# Mutating a nanobody against a cyanobacterial DUF1822 protein

The target was a DUF1822 family protein from Cyanophyceae, possibly a single domain of it. Its binding site lay mainly on β-strands and mixed hydrophobic with charged side chains. The starting nanobody approached it chiefly through CDR3.

Target sequence: MKLIFSVRTDPQPSEPTVKRAKLFDVEFQLGRQPAVLLMAITPETEQKVGVLVQLHPANGETYLPTNFQLSLLTETGEILQTVQSRSQDNYIQLKRFRGLVGERFNLQLRLGSTSIKESFTI

Starting nanobody: QVQLQESGGGLVQAGGSLRLSCATSTHISSIDSMAWFRQAPGKEREFVAVLRISGGSTDYANSVKNRFTISRDNAKNTVYLQMNSLKPEDTAVYYCAAAVEISLNITADDFDNWGQGTQVTVSS

Predicted complex (target, then binder):
């Protein structure tokens, strides 16, 4: 299902520190519109990670439908950011955000009158 | 990086008011959160107030609730700290800070851009 991207830092021969981004893809069906979320989670400190989220078309399609919305919500429902596809967008992407290991967030997908909200734990 | 410039500090009598300003070098909409911290001589820097720019939510240290108000003026790329009913224990250097990246929960170590500070002195 998911790819793990290795970012190898090899500064000195004594003990390389390797920071790895963990990649996820999550398939959604919004009404009759399939889509894929790609998520990359990159460690920043022992307890904090950076998170990058992209929404991609599914089934080999080149472009997202126009006006496909992706929103980041806190666990309590506060909207932190929303992005929306335009014509000829290959994908849309949230601004990178930070979270602590174990924190929860929601991603909301909306197209027309149909929406879906999924919960994730870092 | 975001440059921050505080102004408005000074000497004020107890019970008085003062408004601090923090101007940013970038459009304020590109910043997740702005905060004020303060440090009195010989003490650790402490949180005062925070404003999340996108939603306008705020939070305050218990010691300043109902006396201090954080606000913003988007046209001026400026965040304010209105300080009312000032007490001698409010005497400190006040620092403006910005967190550019979005955090699910804002903590002190999310603030990676800091101003130089402005002195506030409250006399008895």
């Amino acid at each position: 299902m998911k790819l793990i991207f290795s970012v190898r830092t090899d500064p000195q021969p004594s003990e390389p520190t390797v920071k790895r981004a963990k990649l996820f893809d999550v398939e959604f069906q919004l009404g009759r519109q399939p889509a894929v979320l790609l998520m990359a989670i990159t460690p920043e400190t022992e307890q904090k990670v950076g998170v990058l989220v992209q929404l991609h078309p599914a089934n080999g399609e080149t472009y997202l439908p126009t006006n496909f919305q992706l929103s980041l919500l806190t666990e309590t429902g506060e909207i932190l950011q929303t992005v929306q596809s335009r014509s000829q967008d290959n994908y849309i992407q949230l601004k990178r955000f930070r979270g602590l290991v174990g924190e929860r967030f929601n991603l909301q997908l909306r197209l027309g009158s149909t929406s879906i909200k999924e919960s994730f734990t870092i | 990086q975001v440059q921050l410039q505080e102004s408005g500090g000074g000497l004020v009598q107890a019970g008085g008011s003062l408004r601090l300003s923090c101007a940013t070098s970038t459009h304020i909409s590109s910043i997740d959160s702005m905060a004020w911290f303060r440090q009195a001589p010989g003490k650790e820097r402490e949180f005062v107030a925070v404003l999340r720019i996108s939603g306008g939510s705020t939070d305050y240290a218990n010691s300043v609730k109902n006396r201090f108000t954080i606000s913003r003026d988007n046209a001026k790329n400026t965040v304010y700290l209105q300080m009312n009913s000032l007490k001698p224990e409010d005497t400190a250097v006040y620092y403006c800070a910005a967190a550019v990246e979005i955090s699910l929960n804002i903590t002190a170590d999310d603030f990676d851009n800091w101003g130089q500070g402005t002195q506030v002195t409250v006399s008895s």

All structures and outcomes were computed from models of the interface, and none was measured. Numbering runs sequentially along each chain, and every mutation is in the binder.

## 1. R52K+D109N

Binder R52, in CDR2, packed against target L80, while D109, in CDR3, grazed target K48. Predicted affinity fell, and the starting design remained the current lead. K52 only brushed target E78 and L80, and N109 found no stable partner. Either loss could have contributed.

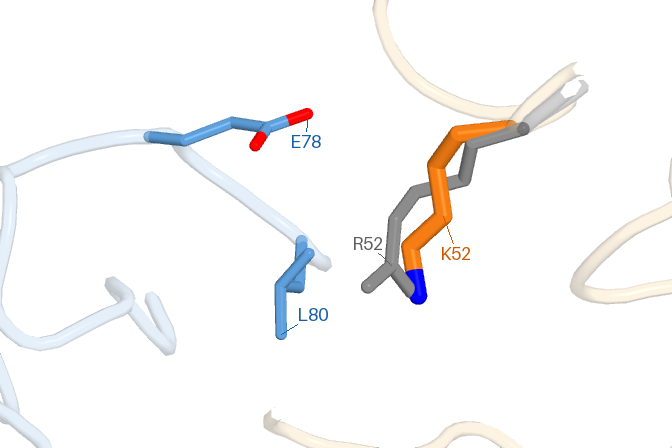
R52K near target E78 and L80, with the old side chain gray, the new one orange and target residues blue. In every panel, a dashed line is a polar contact in that particular model; the discussion ignores those that don't recur across predictions.

## 2. S103T+L104N

Binder S103 lightly touched target L80 and R98. L104 lay against target L72, F97, G99, E103 and F105, and its backbone hydrogen-bonded to that of target R98. This pair was predicted to diminish binding sharply. No reliable pose emerged, plausibly because a polar amide suited the leucine's largely hydrophobic surroundings poorly.

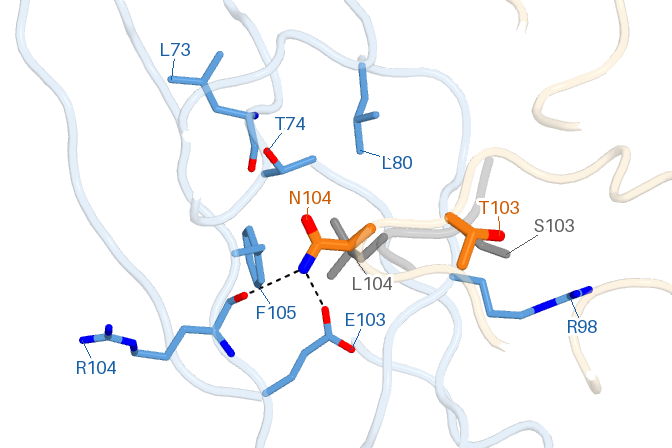
L104N+S103T with target L80, R98, E103 and F105.

## 3. S103I+N105R

Binder S103 skimmed target L80 and R98, and N105 hydrogen-bonded to target E103. Predicted affinity rose, making this variant the current lead. I103 remained peripheral, while R105 packed on target E103, perhaps helped by their opposite charges. Binder D110 exchanged salt bridges with target K48 and R98 for packing on L100 and a backbone hydrogen bond to R98. Neither mutation could be credited alone.

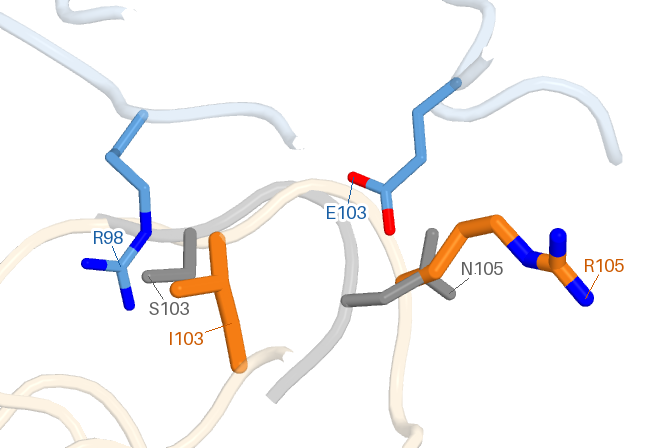
N105R+S103I with target R98 and E103.

## 4. R52V+D110W

In the current lead, binder R52 bridged to target E78 and packed on L80. D110 contacted target R98 and L100, near the like-charged E103. The modelled affinity dropped steeply. W110 spread across target K48, R98, G99 and L100, but V52 lost steady contact, and binder D112 lost its salt bridge to target K48. The added packing apparently could not offset the lost polar interactions.

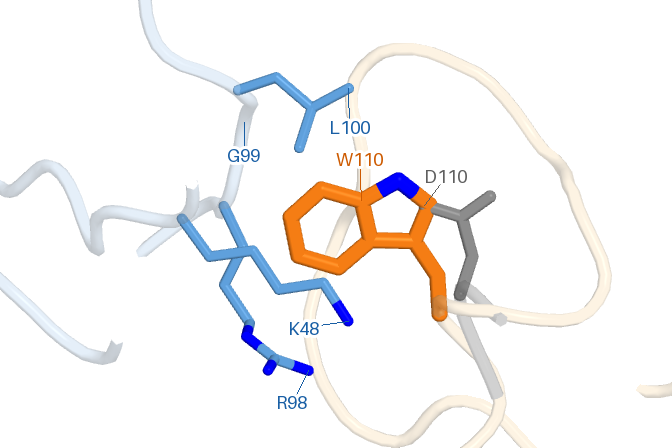
D110W with target K48, R98, G99 and L100, the old binder laid onto the new pose.

## 5. I103V+L104I

Binder I103 made glancing contact with target L80 and R98, whereas L104 packed on target L72, F97, G99, F105 and I122. These conservative mutations were predicted to diminish binding. V103 settled against target R98, and I104 kept the backbone hydrogen bond but no longer packed on target L72 or I122. Branching nearer the backbone may have shortened its reach.

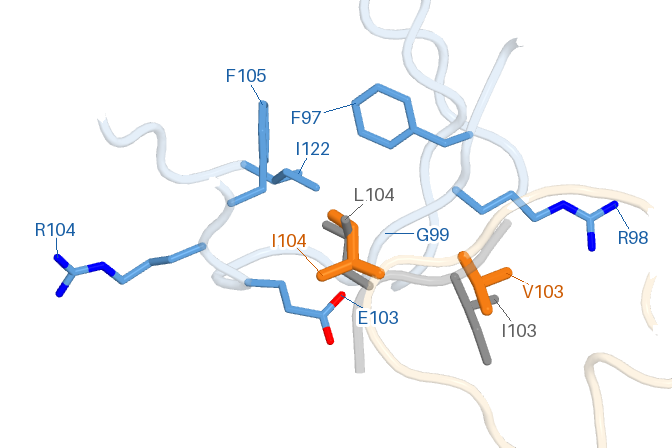
L104I+I103V with target F97, R98, G99, F105 and I122.

## 6. I102F+L104F

Binder I102 packed on target L80, Q81 and F97, beside the hydrophobic patch occupied by L104, and both paired with the backbone of target R98. Predicted affinity fell heavily. The complex could not be modelled with confidence; the two rings may have been too bulky to fit together.

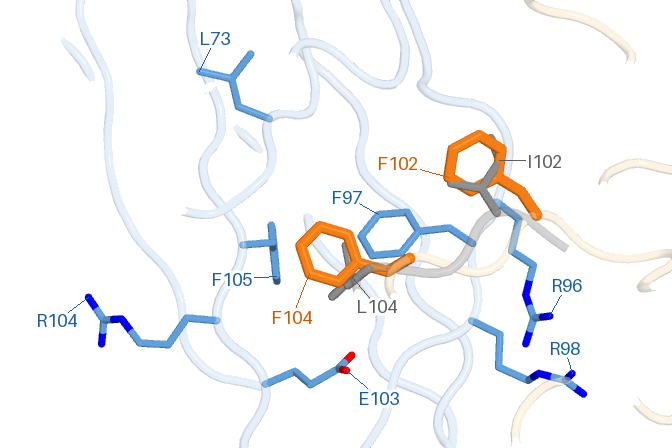
L104F+I102F with target R96, F97, R98 and F105.

## 7. E101R+L104Y

Binder E101 formed a salt bridge with target R96 but lay near the acidic E44, while L104 covered the patch around target F97. A large loss of binding was predicted. R101 bridged to target E44, yet faced the positive R96 and R98. Y104 hydrogen-bonded to target L73 and N106 but left G99 and I122. Charge repulsion and a shifted fit probably outweighed the new bonds.

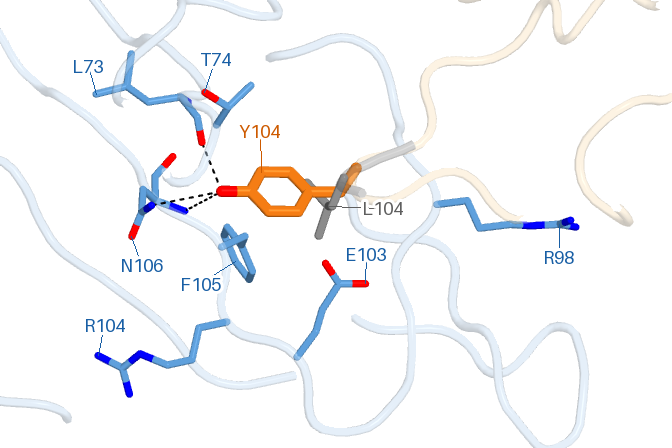
L104Y with target L73, T74, F105 and N106.

## 8. R52K+T107I

Binder R52 engaged target E78 and L80, and T107 just reached target L100. The combination was predicted to boost binding and became the current lead. K52 made no lasting contact and I107 merely grazed target E103, so their own contacts did not explain the gain. Binder E101 and L104 added packing on target R96 and E103, respectively. R52K had also appeared in the weaker variant 1, suggesting that its partner mutation or background mattered.

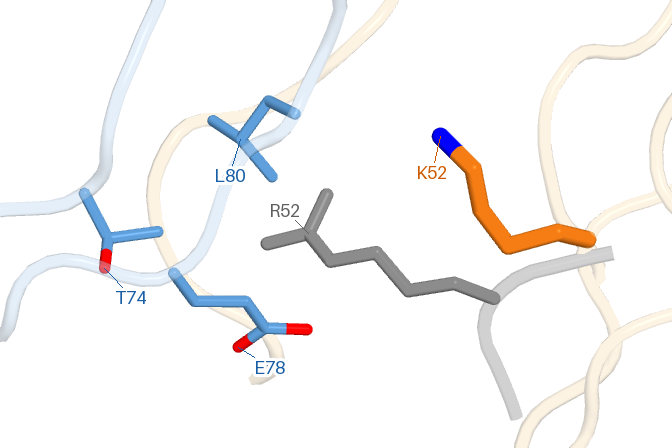
R52K with target T74, E78 and L80.

## 9. L104F+D110A

Binder L104 combined hydrophobic packing with its backbone bond to target R98, and D110 rested on target L100. Predicted affinity declined markedly. F104 retained the packing and added target L80, but lost the backbone bond, while A110 made only faint contacts. The ring may have pushed the backbones apart, although the alanine could share responsibility.

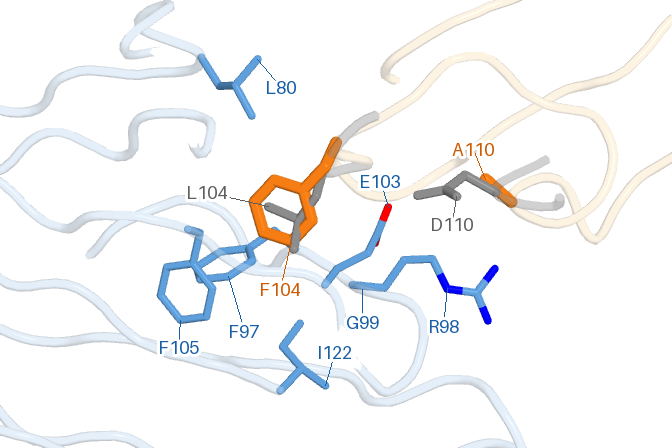
L104F+D110A with target L80, F97, R98 and F105.

## 10. D109E+D110W

Binder D109 brushed target K48 and L100, and D110 packed on L100 near target E103. The prediction was for weaker binding. E109 gained a backbone hydrogen bond to target K48, and W110 again covered target K48, R98, G99 and L100. However, binder L104 lost target I122, hinting that bulk here disturbed the loop's seating.

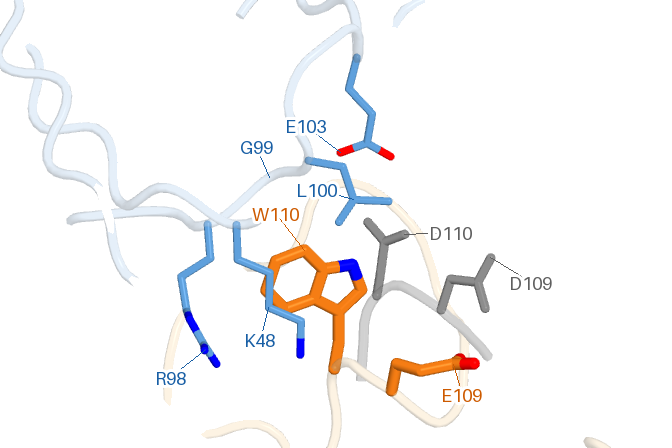
D110W+D109E with target K48, R98, G99 and L100.

## 11. E101R+I102P

Binder E101 now formed salt bridges with target R96 and R98, while I102 packed on target L80, Q81 and F97. Predicted affinity fell substantially. R101 again paired with target E44 at the price of facing the arginines. P102 packed on target K95 and F97 but left L80 and Q81, and binder L104 lost its backbone bond. Charge reversal and proline's rigidity were both plausible causes.

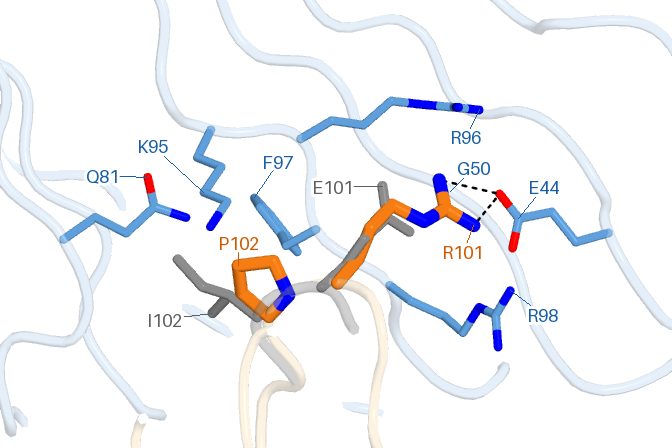
I102P+E101R with target E44, K95, R96, F97 and R98.

## 12. I107Y+D109Y

Binder I107 lay at the fringe of target E103, and D109 at that of target K48 and L100. The tyrosines were predicted to diminish binding greatly. No dependable pose was obtained, and the sparse original contacts offered little explanation.

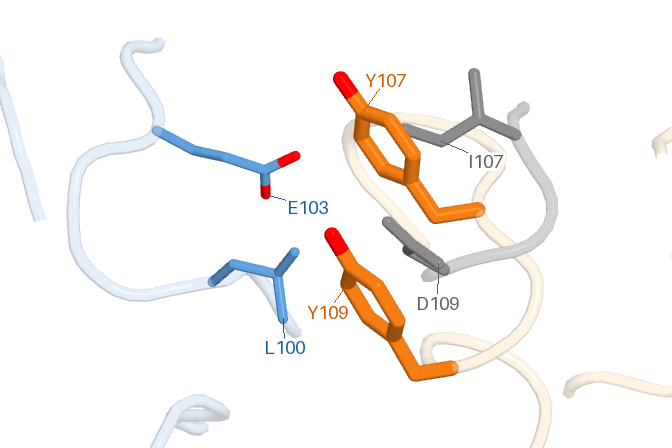
D109Y+I107Y with target L100 and E103.

## 13. E101L+I103S

Binder E101 paired with target R96 and R98, whereas I103 scarcely met target L80 and R98. Modelled binding weakened severely, and the binder's placement became uncertain. Leucine could not form the glutamate's salt bridges, a likely cost, though the serine may also have contributed.

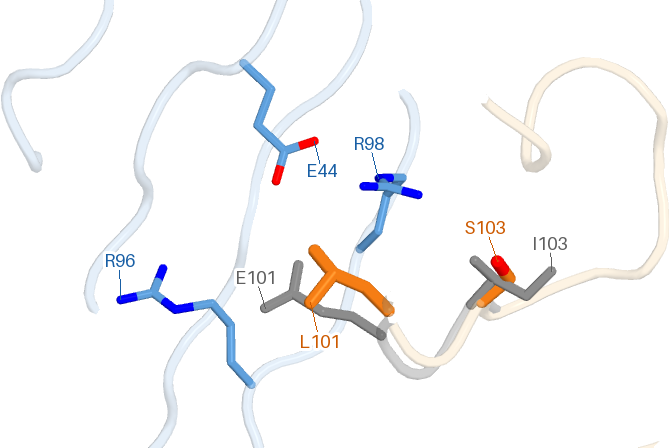
E101L+I103S with target E44, R96 and R98.

## 14. L104G+R105Q

Binder L104 filled the hydrophobic patch, and R105 lay against target E103. Predicted affinity plunged. The nanobody adopted a different pose, with G104 barely reaching target E103 and Q105 making backbone hydrogen bonds to target K48 and E103. Removing the leucine side chain probably deprived the loop of its anchor.

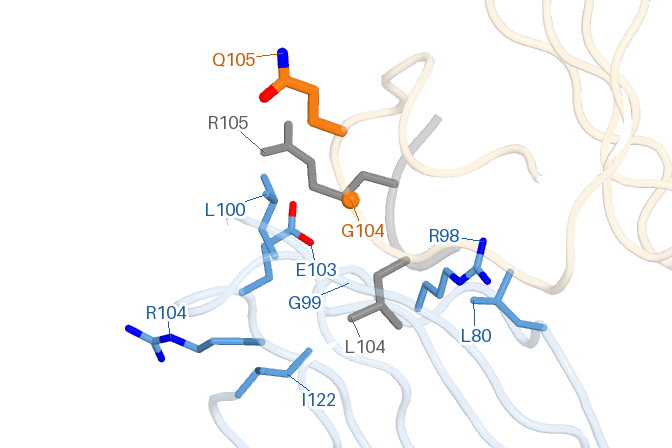
L104G+R105Q with target R98, G99, E103 and I122.

## 15. I103S+D110E

Binder I103 lightly contacted target L80 and R98, and D110 packed on target L100. Again, a large fall in affinity was predicted. Both replacements kept similar contacts, and binder R105 gained a salt bridge to target E103, while L104 lost target I122. These modest shifts did not account for the size of the fall.

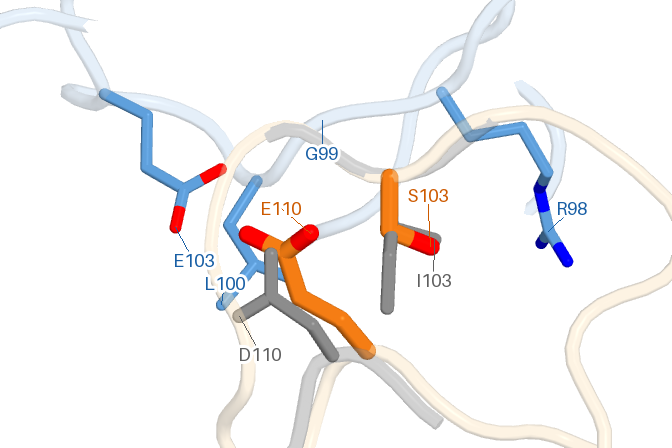
D110E+I103S with target R98, G99, L100 and E103.

## What the target wanted from a binder

The best design was variant 8, carrying R52K+S103I+N105R+T107I. Its predicted affinity exceeded that of the starting nanobody, and its interface was modelled with moderate confidence.

Final nanobody: QVQLQESGGGLVQAGGSLRLSCATSTHISSIDSMAWFRQAPGKEREFVAVLKISGGSTDYANSVKNRFTISRDNAKNTVYLQMNSLKPEDTAVYYCAAAVEIILRIIADDFDNWGQGTQVTVSS

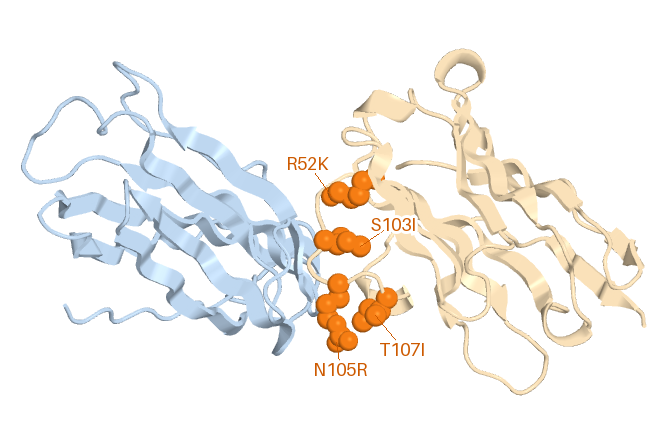
The final complex, with the target pale blue, the binder pale orange and side chains differing from the start as orange spheres.

The predictions favored a CDR3 that paired its backbone with target R98 through binder I102 and L104. Both positions suited aliphatic side chains: isoleucine against target L80, Q81 and F97, and leucine against target L72, F97, G99, F105 and I122. Acidic binder residues E101 and D112 complemented the target's arginines, the former meeting R96 and R98 and the latter R98. The preferred design also placed binder R105 on target E103, kept D110 on target L100, and carried isoleucines at the peripheral positions 103 and 107.

The models argued against replacing binder L104 with anything tried, whether smaller, polar, β-branched or aromatic. They also disfavored removing the charge of E101 or reversing it, altering I102 or D110, shrinking I103, and placing tyrosines at 107 and 109. Because mutations always came in pairs, these preferences remained inferences about individual positions.